# Side-chain swaps in a nanobody designed against an archaeal gamma-glutamylcyclotransferase

The target was gamma-glutamylcyclotransferase from a Hadesarchaea archaeon: MTNVFVYGTLMREFRDPRSGEVVTHPRSNVLACYQPAVGRIRGFKLVWPSELNFPFIREDPSGSVRGELYQDVRDETVRRLDEIEGAPSGLFVKKVVEVELEDGRRVDAIVYVGGEELKKMSGWTGESLLP

The starting binder was a nanobody (VHH) of 123 residues: QVQLVESGGGLVQAGGSLRLSCAASGSISSNYRMGWYRQAPGKERELVAAIILERYTYYADSVKGRFTISRDNAKNTVYLQMNSLKPEDTAVYYCNFRRLGEPEDEDEPYDYWGKGTPVTVSS

Predicted structure:
């Protein structure tokens, strides 16, 4: 319940698939008091249409997404993430997923998946940059 | 009761700049995407730029790098800074506020539209 998986602009170390550079976004500060672990989720793919200034993920049975797992995140911080991701308005939608860590452990976490209005606005065509 | 009031359009030479503004004349919840559409003669209306939560942006590829959208939630106002204008940017520009998610009551509209402001870019 309190575990959070992030994959885009909330990551402490995000590799931009278009430039190849690793960056830290200012929004990652919301999770600054937590220690991330590198992980991966299956059944999704990262999508970053050229029209958007941010990536999102969507369902893809053969896909996977690398990201950061934050464990035992306090409820106040989760409420802030919900607001940041526009979850009440449906910009992103929360889902429970299984995160596979590099050491082989599997942990349930929430993740923010691109919502229907975001998909419509982006004009997404299924073409994307994948890691 | 809410009306969107656009300003800033007009005639400008190619390479020039214009700044469009659009303000709501009443109280609007924070649940709206703010944006700009345009329609040139004989063409369909297209989404030019949009912004959600002052930070999530969309730009059509034809304007990316030249146009900048921003919003001021305290004033319920959206702006479009249009730089390096080209003749193909000539159109009527429409301000749009579009509800994200479910209405708070049955009377809350999905869309608010401005009347449009003409922009002409001469060569």
């Amino acid at each position: 319940m309190t575990n959070v998986f992030v994959y885009g602009t909330l990551m402490r170390e995000f590799r931009d698939p278009r430039s190849g550079e690793v960056v830290t976004h200012p929004r990652s500060n919301v999770l600054a008091c937590y220690q991330p672990a590198v992980g991966r989720i299956r059944g999704f793919k990262l999508v970053w249409p050229s029209e958007l200034n941010f990536p999102f993920i969507r369902e893809d049975p053969s896909g996977s997404v690398r990201g950061e797992l934050y464990q035992d995140v306090r409820d106040e911080t989760v409420r802030r993430l919900d607001e940041i991701e526009g979850a009440p308005s449906g910009l992103f939608v929360k889902k429970v997923v299984e995160v596979e860590l590099e050491d082989g452990r599997r942990v349930d976490a929430i993740v923010y998946v691109g919502g229907e209005e975001l998909k419509k606005m982006s004009g997404w065509t299924g073409e994307s940059l994948l890691p | 009761q809410v009306q969107l009031v656009e300003s800033g359009g007009g005639l400008v030479q190619a390479g020039g700049s214009l700044r469009l503004s659009c303000a709501a004349s009443g109280s609007i919840s924070s649940n709206y995407r703010m944006g700009w559409y345009r329609q040139a003669p004989g063409k369909e209306r297209e989404l030019v730029a949009a912004i959600i939560l002052e930070r999530y942006t969309y730009y059509a590829d034809s304007v990316k790098g030249r146009f900048t959208i921003s919003r001021d939630n305290a004033k319920n106002t959206v702006y479009l800074q249009m730089n390096s204008l080209k003749p193909e940017d000539t159109a009527v520009y429409y301000c749009n506020f579009r509800r994200l998610g479910e209405p708070e009551d049955e009377d809350e509209p999905y869309d608010y539209w401005g009347k449009g402001t003409p922009v002409t870019v001469s060569s």

Residues were numbered sequentially along each chain, without an antibody numbering scheme. All structures and outcomes described here were computed, and none was measured in an assay.

The site comprised the target loop from Ser50 to Phe54, together with target Arg27, Ile84, Ser89, Leu91 and Met121. The starting binder engaged it mainly through CDR2, where Thr57 and Tyr59 formed backbone hydrogen bonds with target Asn53 and Glu51, respectively. In CDR3, binder Leu100 and Gly101 met target Ser89. Each variant was made from, and compared with, the best design up to that point, termed the parent sequence.

1. Tyr58→Lys, in CDR2, was predicted to be severely damaging. The tyrosine had rested against target Glu51, Leu52 and Met121, whereas the variant could not be placed reliably on the target. A flexible, charged side chain was presumably a poor substitute for a ring beside the nonpolar leucine and methionine, despite the nearby glutamate.

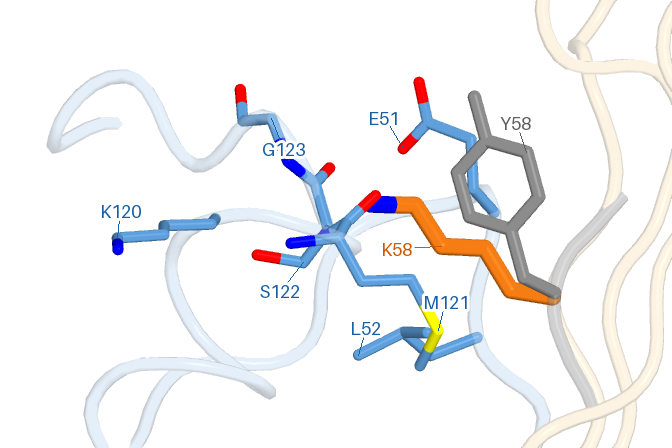
Tyr58→Lys overlaid on the parent pose near target Glu51, Leu52 and Met121, with the old side chain in gray, the new one in orange and target residues in blue. Each close-up shows one of several predicted models, with close polar atoms joined by dashes; only those that persist from model to model count as bonds in the text.

2. With Tyr56→Arg, also in CDR2, the modelled interaction became stronger. The tyrosine had contacted target Arg27, Phe54, Ile84 and Leu91, hydrogen bonding to Arg27 and the Ile84 backbone. Arginine kept the Phe54 contact and the bond to Ile84, and added a salt bridge to target Glu85. Binder Ile52 also reached target Phe54, and binder Arg55 no longer lay close to the like charge of target Arg27. The new charge pair probably contributed to the gain, and this variant became the parent sequence.

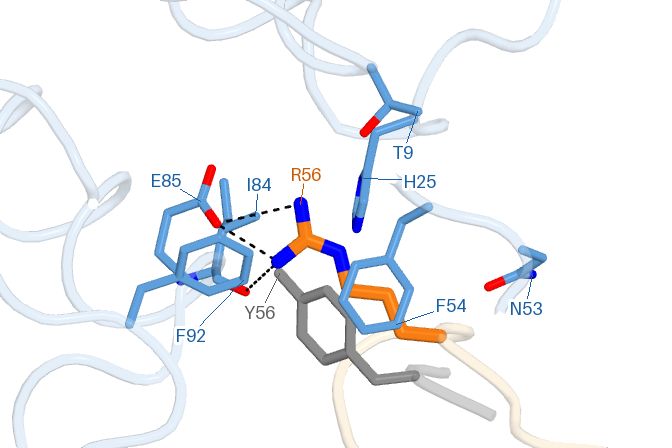
Tyr56→Arg, shown with target residues including Asn53, Phe54, Ile84 and Glu85.

3. The CDR2 variant Tyr58→Met was expected to be a weaker binder. Methionine still lay against target Leu52 and Met121 but lost the contact with target Glu51. It appeared to satisfy the nonpolar part of this surface without matching the breadth of the ring.

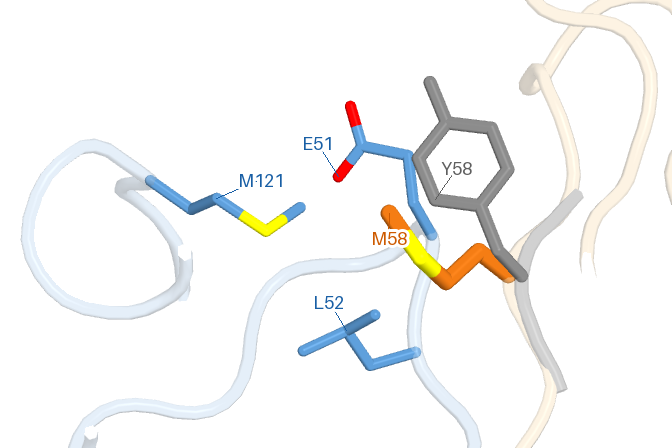
Tyr58→Met beside target Glu51, Leu52 and Met121.

4. The modelled interface improved with Arg55→Gly in CDR2. This position hydrogen bonded to target Asn53 through its backbone, so the bond survived removal of the side chain. Elsewhere, binder Arg33 gained a salt bridge to target Glu117, binder Leu47 met target Met121, and the backbone of binder Glu54 bonded to target Arg27. Glycine permits backbone angles that other residues disfavor, which may have let the loop settle more closely. The swap was carried forward.

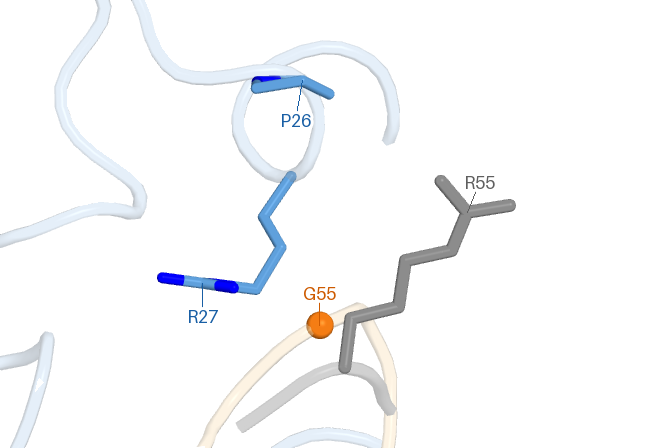
Arg55→Gly near target Pro26 and Arg27.

5. Arg56→Trp made the modelled interaction much weaker. Like the arginine, tryptophan touched target Arg27 and Phe54 and bonded to the target Ile84 backbone. It also spread over target Ile84, Glu85, Leu91 and Phe92, but could not form the salt bridge. Neighboring contacts shifted, with binder Ile52 exchanging target Phe54 for Met121. The wider contact apparently did not repay the loss of the charge pair and the cost of fitting a bulky ring into CDR2.

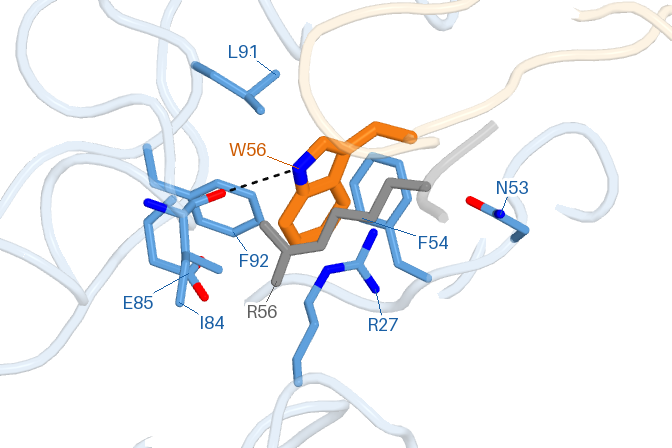
Arg56→Trp among target Arg27, Phe54, Ile84, Glu85, Leu91 and Phe92.

6. In CDR1, Arg33→Ile was predicted to be advantageous. Isoleucine preserved the contact with target Met121 while giving up the salt bridge to target Glu117, and binder Arg98 lost its bridge to the same glutamate. Among other shifts, binder Ile52, Leu53 and Leu100 gained contacts with target Met121, Leu91 and Glu117, respectively. A compact nonpolar residue beside the methionine plausibly allowed closer packing, worth more here than the lost charge pairs. This variant became the parent sequence.

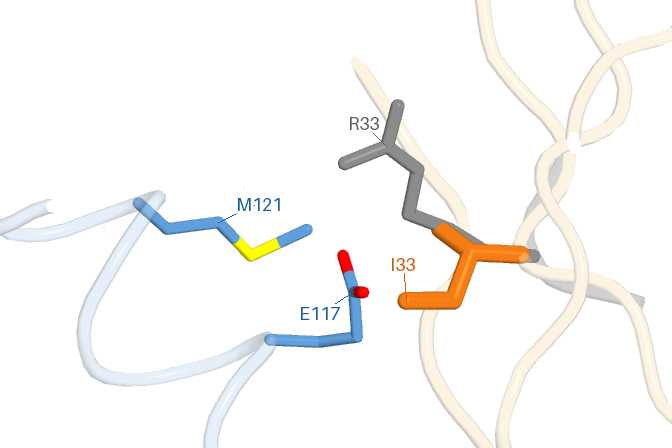
Arg33→Ile near target Glu117 and Met121, with the earlier binder overlaid on the new pose.

7. Tyr110→Asp, in CDR3, left the modelled interaction essentially unchanged. The tyrosine had leaned on target Glu117 and hydrogen bonded to both it and target Lys120, whereas aspartate made no persistent contact with the target. Those bonds seemed to add little, perhaps because water could satisfy the same charged groups. The parent sequence was retained.

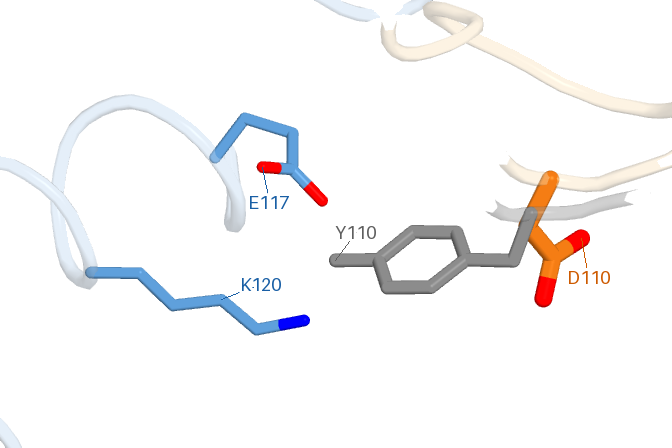
Tyr110→Asp with target Glu117 and Lys120.

8. The modelled interface deteriorated sharply with Arg56→Ile. In the parent sequence, this CDR2 arginine lay against target Phe54 and paired with target Glu85, despite also touching the positively charged target Arg27. No dependable binding arrangement emerged for the variant. A short, branched, uncharged side chain probably lacked both the reach and the charge that suited this position.

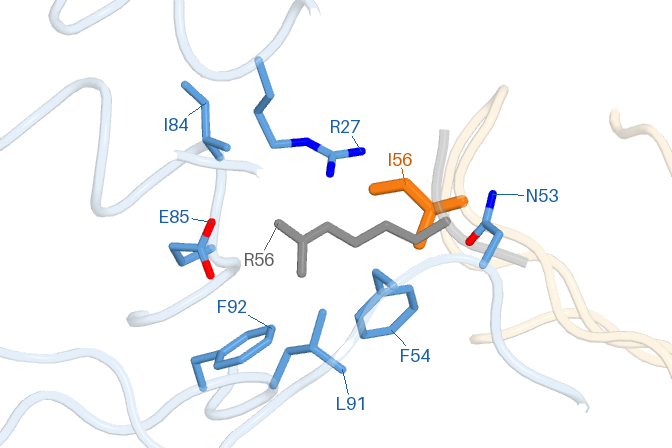
Arg56→Ile overlaid on the parent pose, with target residues including Arg27, Phe54 and Glu85.

9. Tyr58→Asn was expected to give a far weaker binder. The CDR2 ring that had covered target Glu51, Leu52 and Met121 was removed, and the position of the binder became uncertain. Asparagine is small and polar, so this result, like those for lysine and methionine, suggested a need for a broad hydrophobic surface.

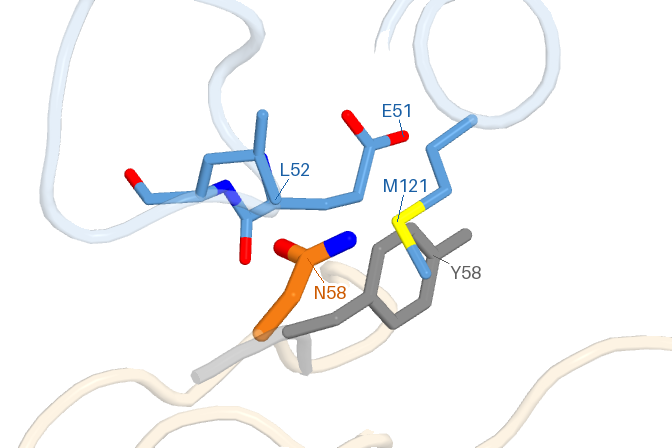
Tyr58→Asn overlaid on the parent pose beside target Glu51, Leu52 and Met121.

10. Ile52→Thr, in CDR2, was predicted to be highly damaging. Isoleucine had sat among target Phe54, Leu91 and Met121, and with threonine the complex could not be modelled with any certainty. Threonine is similarly branched but is smaller and carries a hydroxyl, which would probably be costly to bury in this hydrophobic cluster.

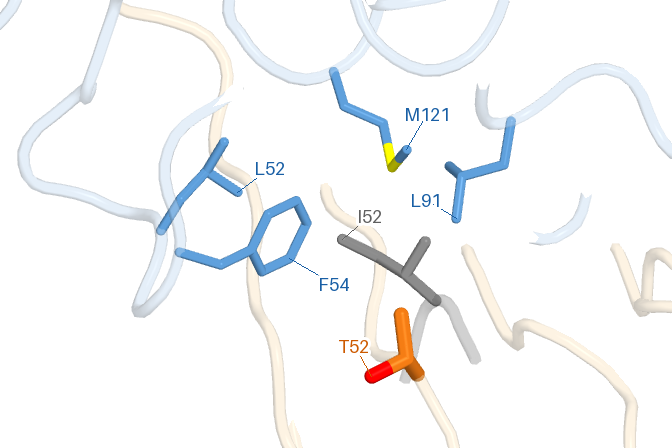
Ile52→Thr among target Leu52, Phe54, Leu91 and Met121.

11. The CDR2 swap Tyr59→His was predicted to be tolerated, with no clear gain, and was not adopted. Both residues made the same backbone-to-backbone hydrogen bond with target Glu51. Because that contact belonged to the main chain, the identity of the side chain seemed to matter little, at least between these two rings.

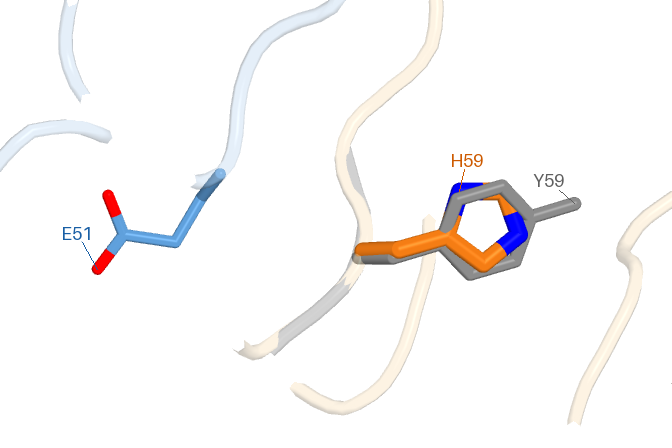
Tyr59→His next to target Glu51.

12. With Tyr58→Phe, the modelled interface neither improved nor deteriorated appreciably. Phenylalanine reproduced the contacts of tyrosine with target Glu51, Leu52 and Met121. Since the two differ only by a hydroxyl, the comparison pointed to the aromatic ring as the useful feature at this CDR2 position. Tyrosine stayed in the parent sequence.

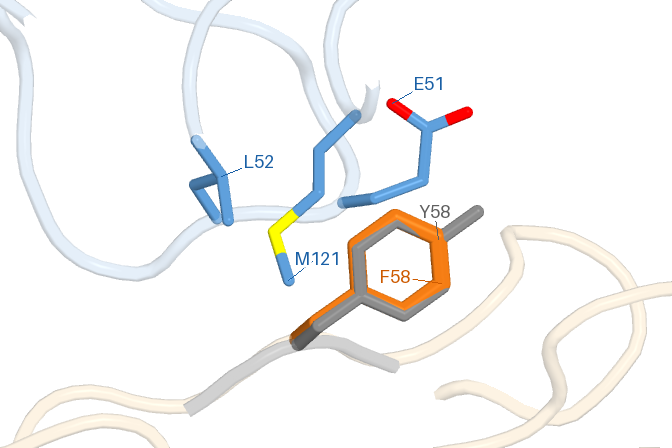
Tyr58→Phe beside target Glu51, Leu52 and Met121.

13. The CDR3 variant Tyr110→Leu was expected to bind about as well as the parent sequence, which was kept. Leucine lost the hydrogen bonds to target Glu117 and Lys120 and found no lasting contact of its own. Binder Arg98 regained its salt bridge to target Glu117 but also approached the like charge of target Lys120. Together with the aspartate variant, this suggested that the tyrosine contacts were dispensable.

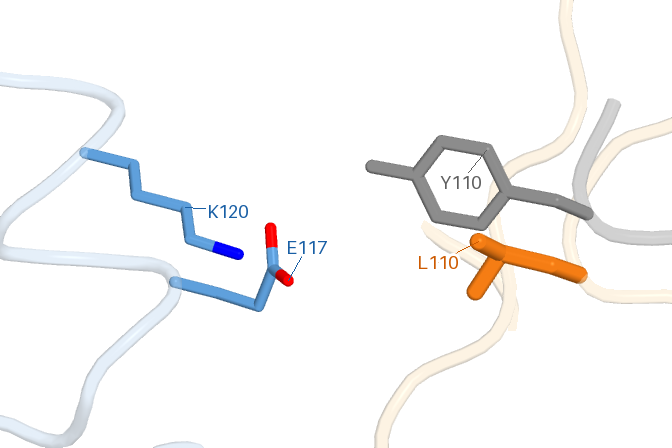
Tyr110→Leu with target Glu117 and Lys120.

14. The modelled interaction became weaker with Arg56→Phe in CDR2. The ring kept contact with target Arg27 and Phe54 and reached target Leu91 and Phe92, but the salt bridge to target Glu85 disappeared, as did the bond from binder Tyr110 to target Lys120. As with tryptophan, added aromatic packing seemed to be worth less than the charge pair.

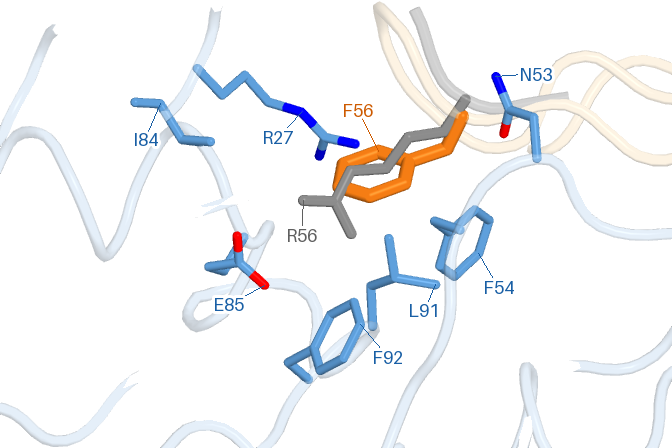
Arg56→Phe among target Arg27, Phe54, Glu85, Leu91 and Phe92.

15. Ile33→Val, in CDR1, was predicted to be roughly neutral and was not carried forward. Isoleucine had packed against target Met121, which the shorter valine only grazed. The earlier gain at this position may therefore have owed more to removing arginine than to that particular contact.

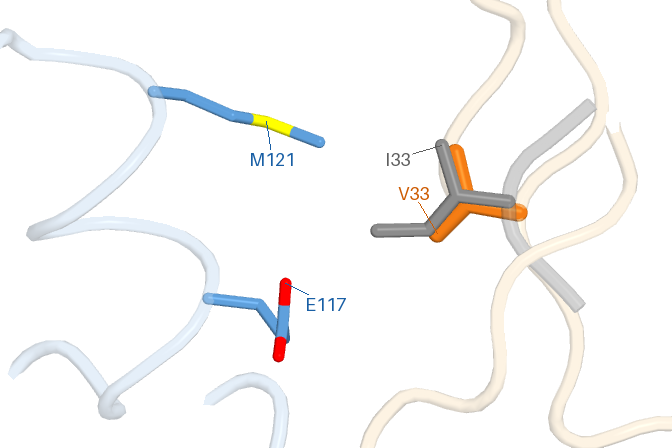
Ile33→Val near target Glu117 and Met121.

The best design combined Arg33→Ile + Arg55→Gly + Tyr56→Arg. Its interface was modelled with confidence, and it was expected to be a much stronger binder than the starting nanobody.

Its sequence was: QVQLVESGGGLVQAGGSLRLSCAASGSISSNYIMGWYRQAPGKERELVAAIILEGRTYYADSVKGRFTISRDNAKNTVYLQMNSLKPEDTAVYYCNFRRLGEPEDEDEPYDYWGKGTPVTVSS

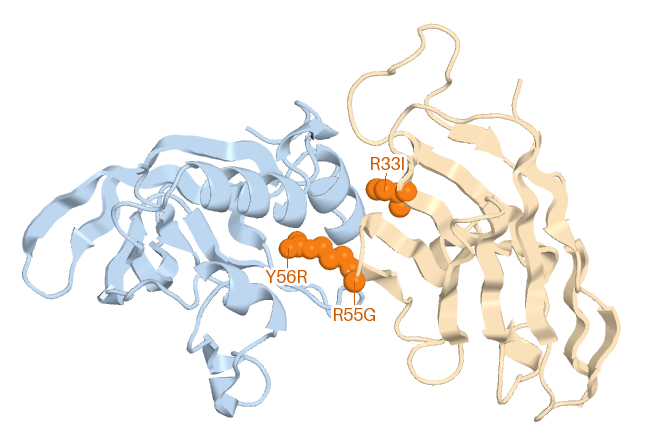
The final complex, with the target in pale blue, the binder in pale orange and the side chains that differ from the start as orange spheres.

Overall, the predictions favored an interface carried by three CDR2 side chains. Binder position 52 called for a hydrophobic residue such as isoleucine against target Phe54, Leu91 and Met121. Position 56 was best served by arginine, which reached target Glu85, and position 58 by tyrosine or phenylalanine across target Glu51, Leu52 and Met121. Around these, the models preferred glycine at binder position 55 and a compact aliphatic residue at 33, while backbone hydrogen bonds joined binder positions 57, 59 and 101 to target Asn53, Glu51 and Ser89. Binder positions 59 and 110 accepted the swaps tried. The predictions argued against polar threonine at 52, aromatic or short branched residues at 56, loss of the ring at 58, and arginine at 33 or 55.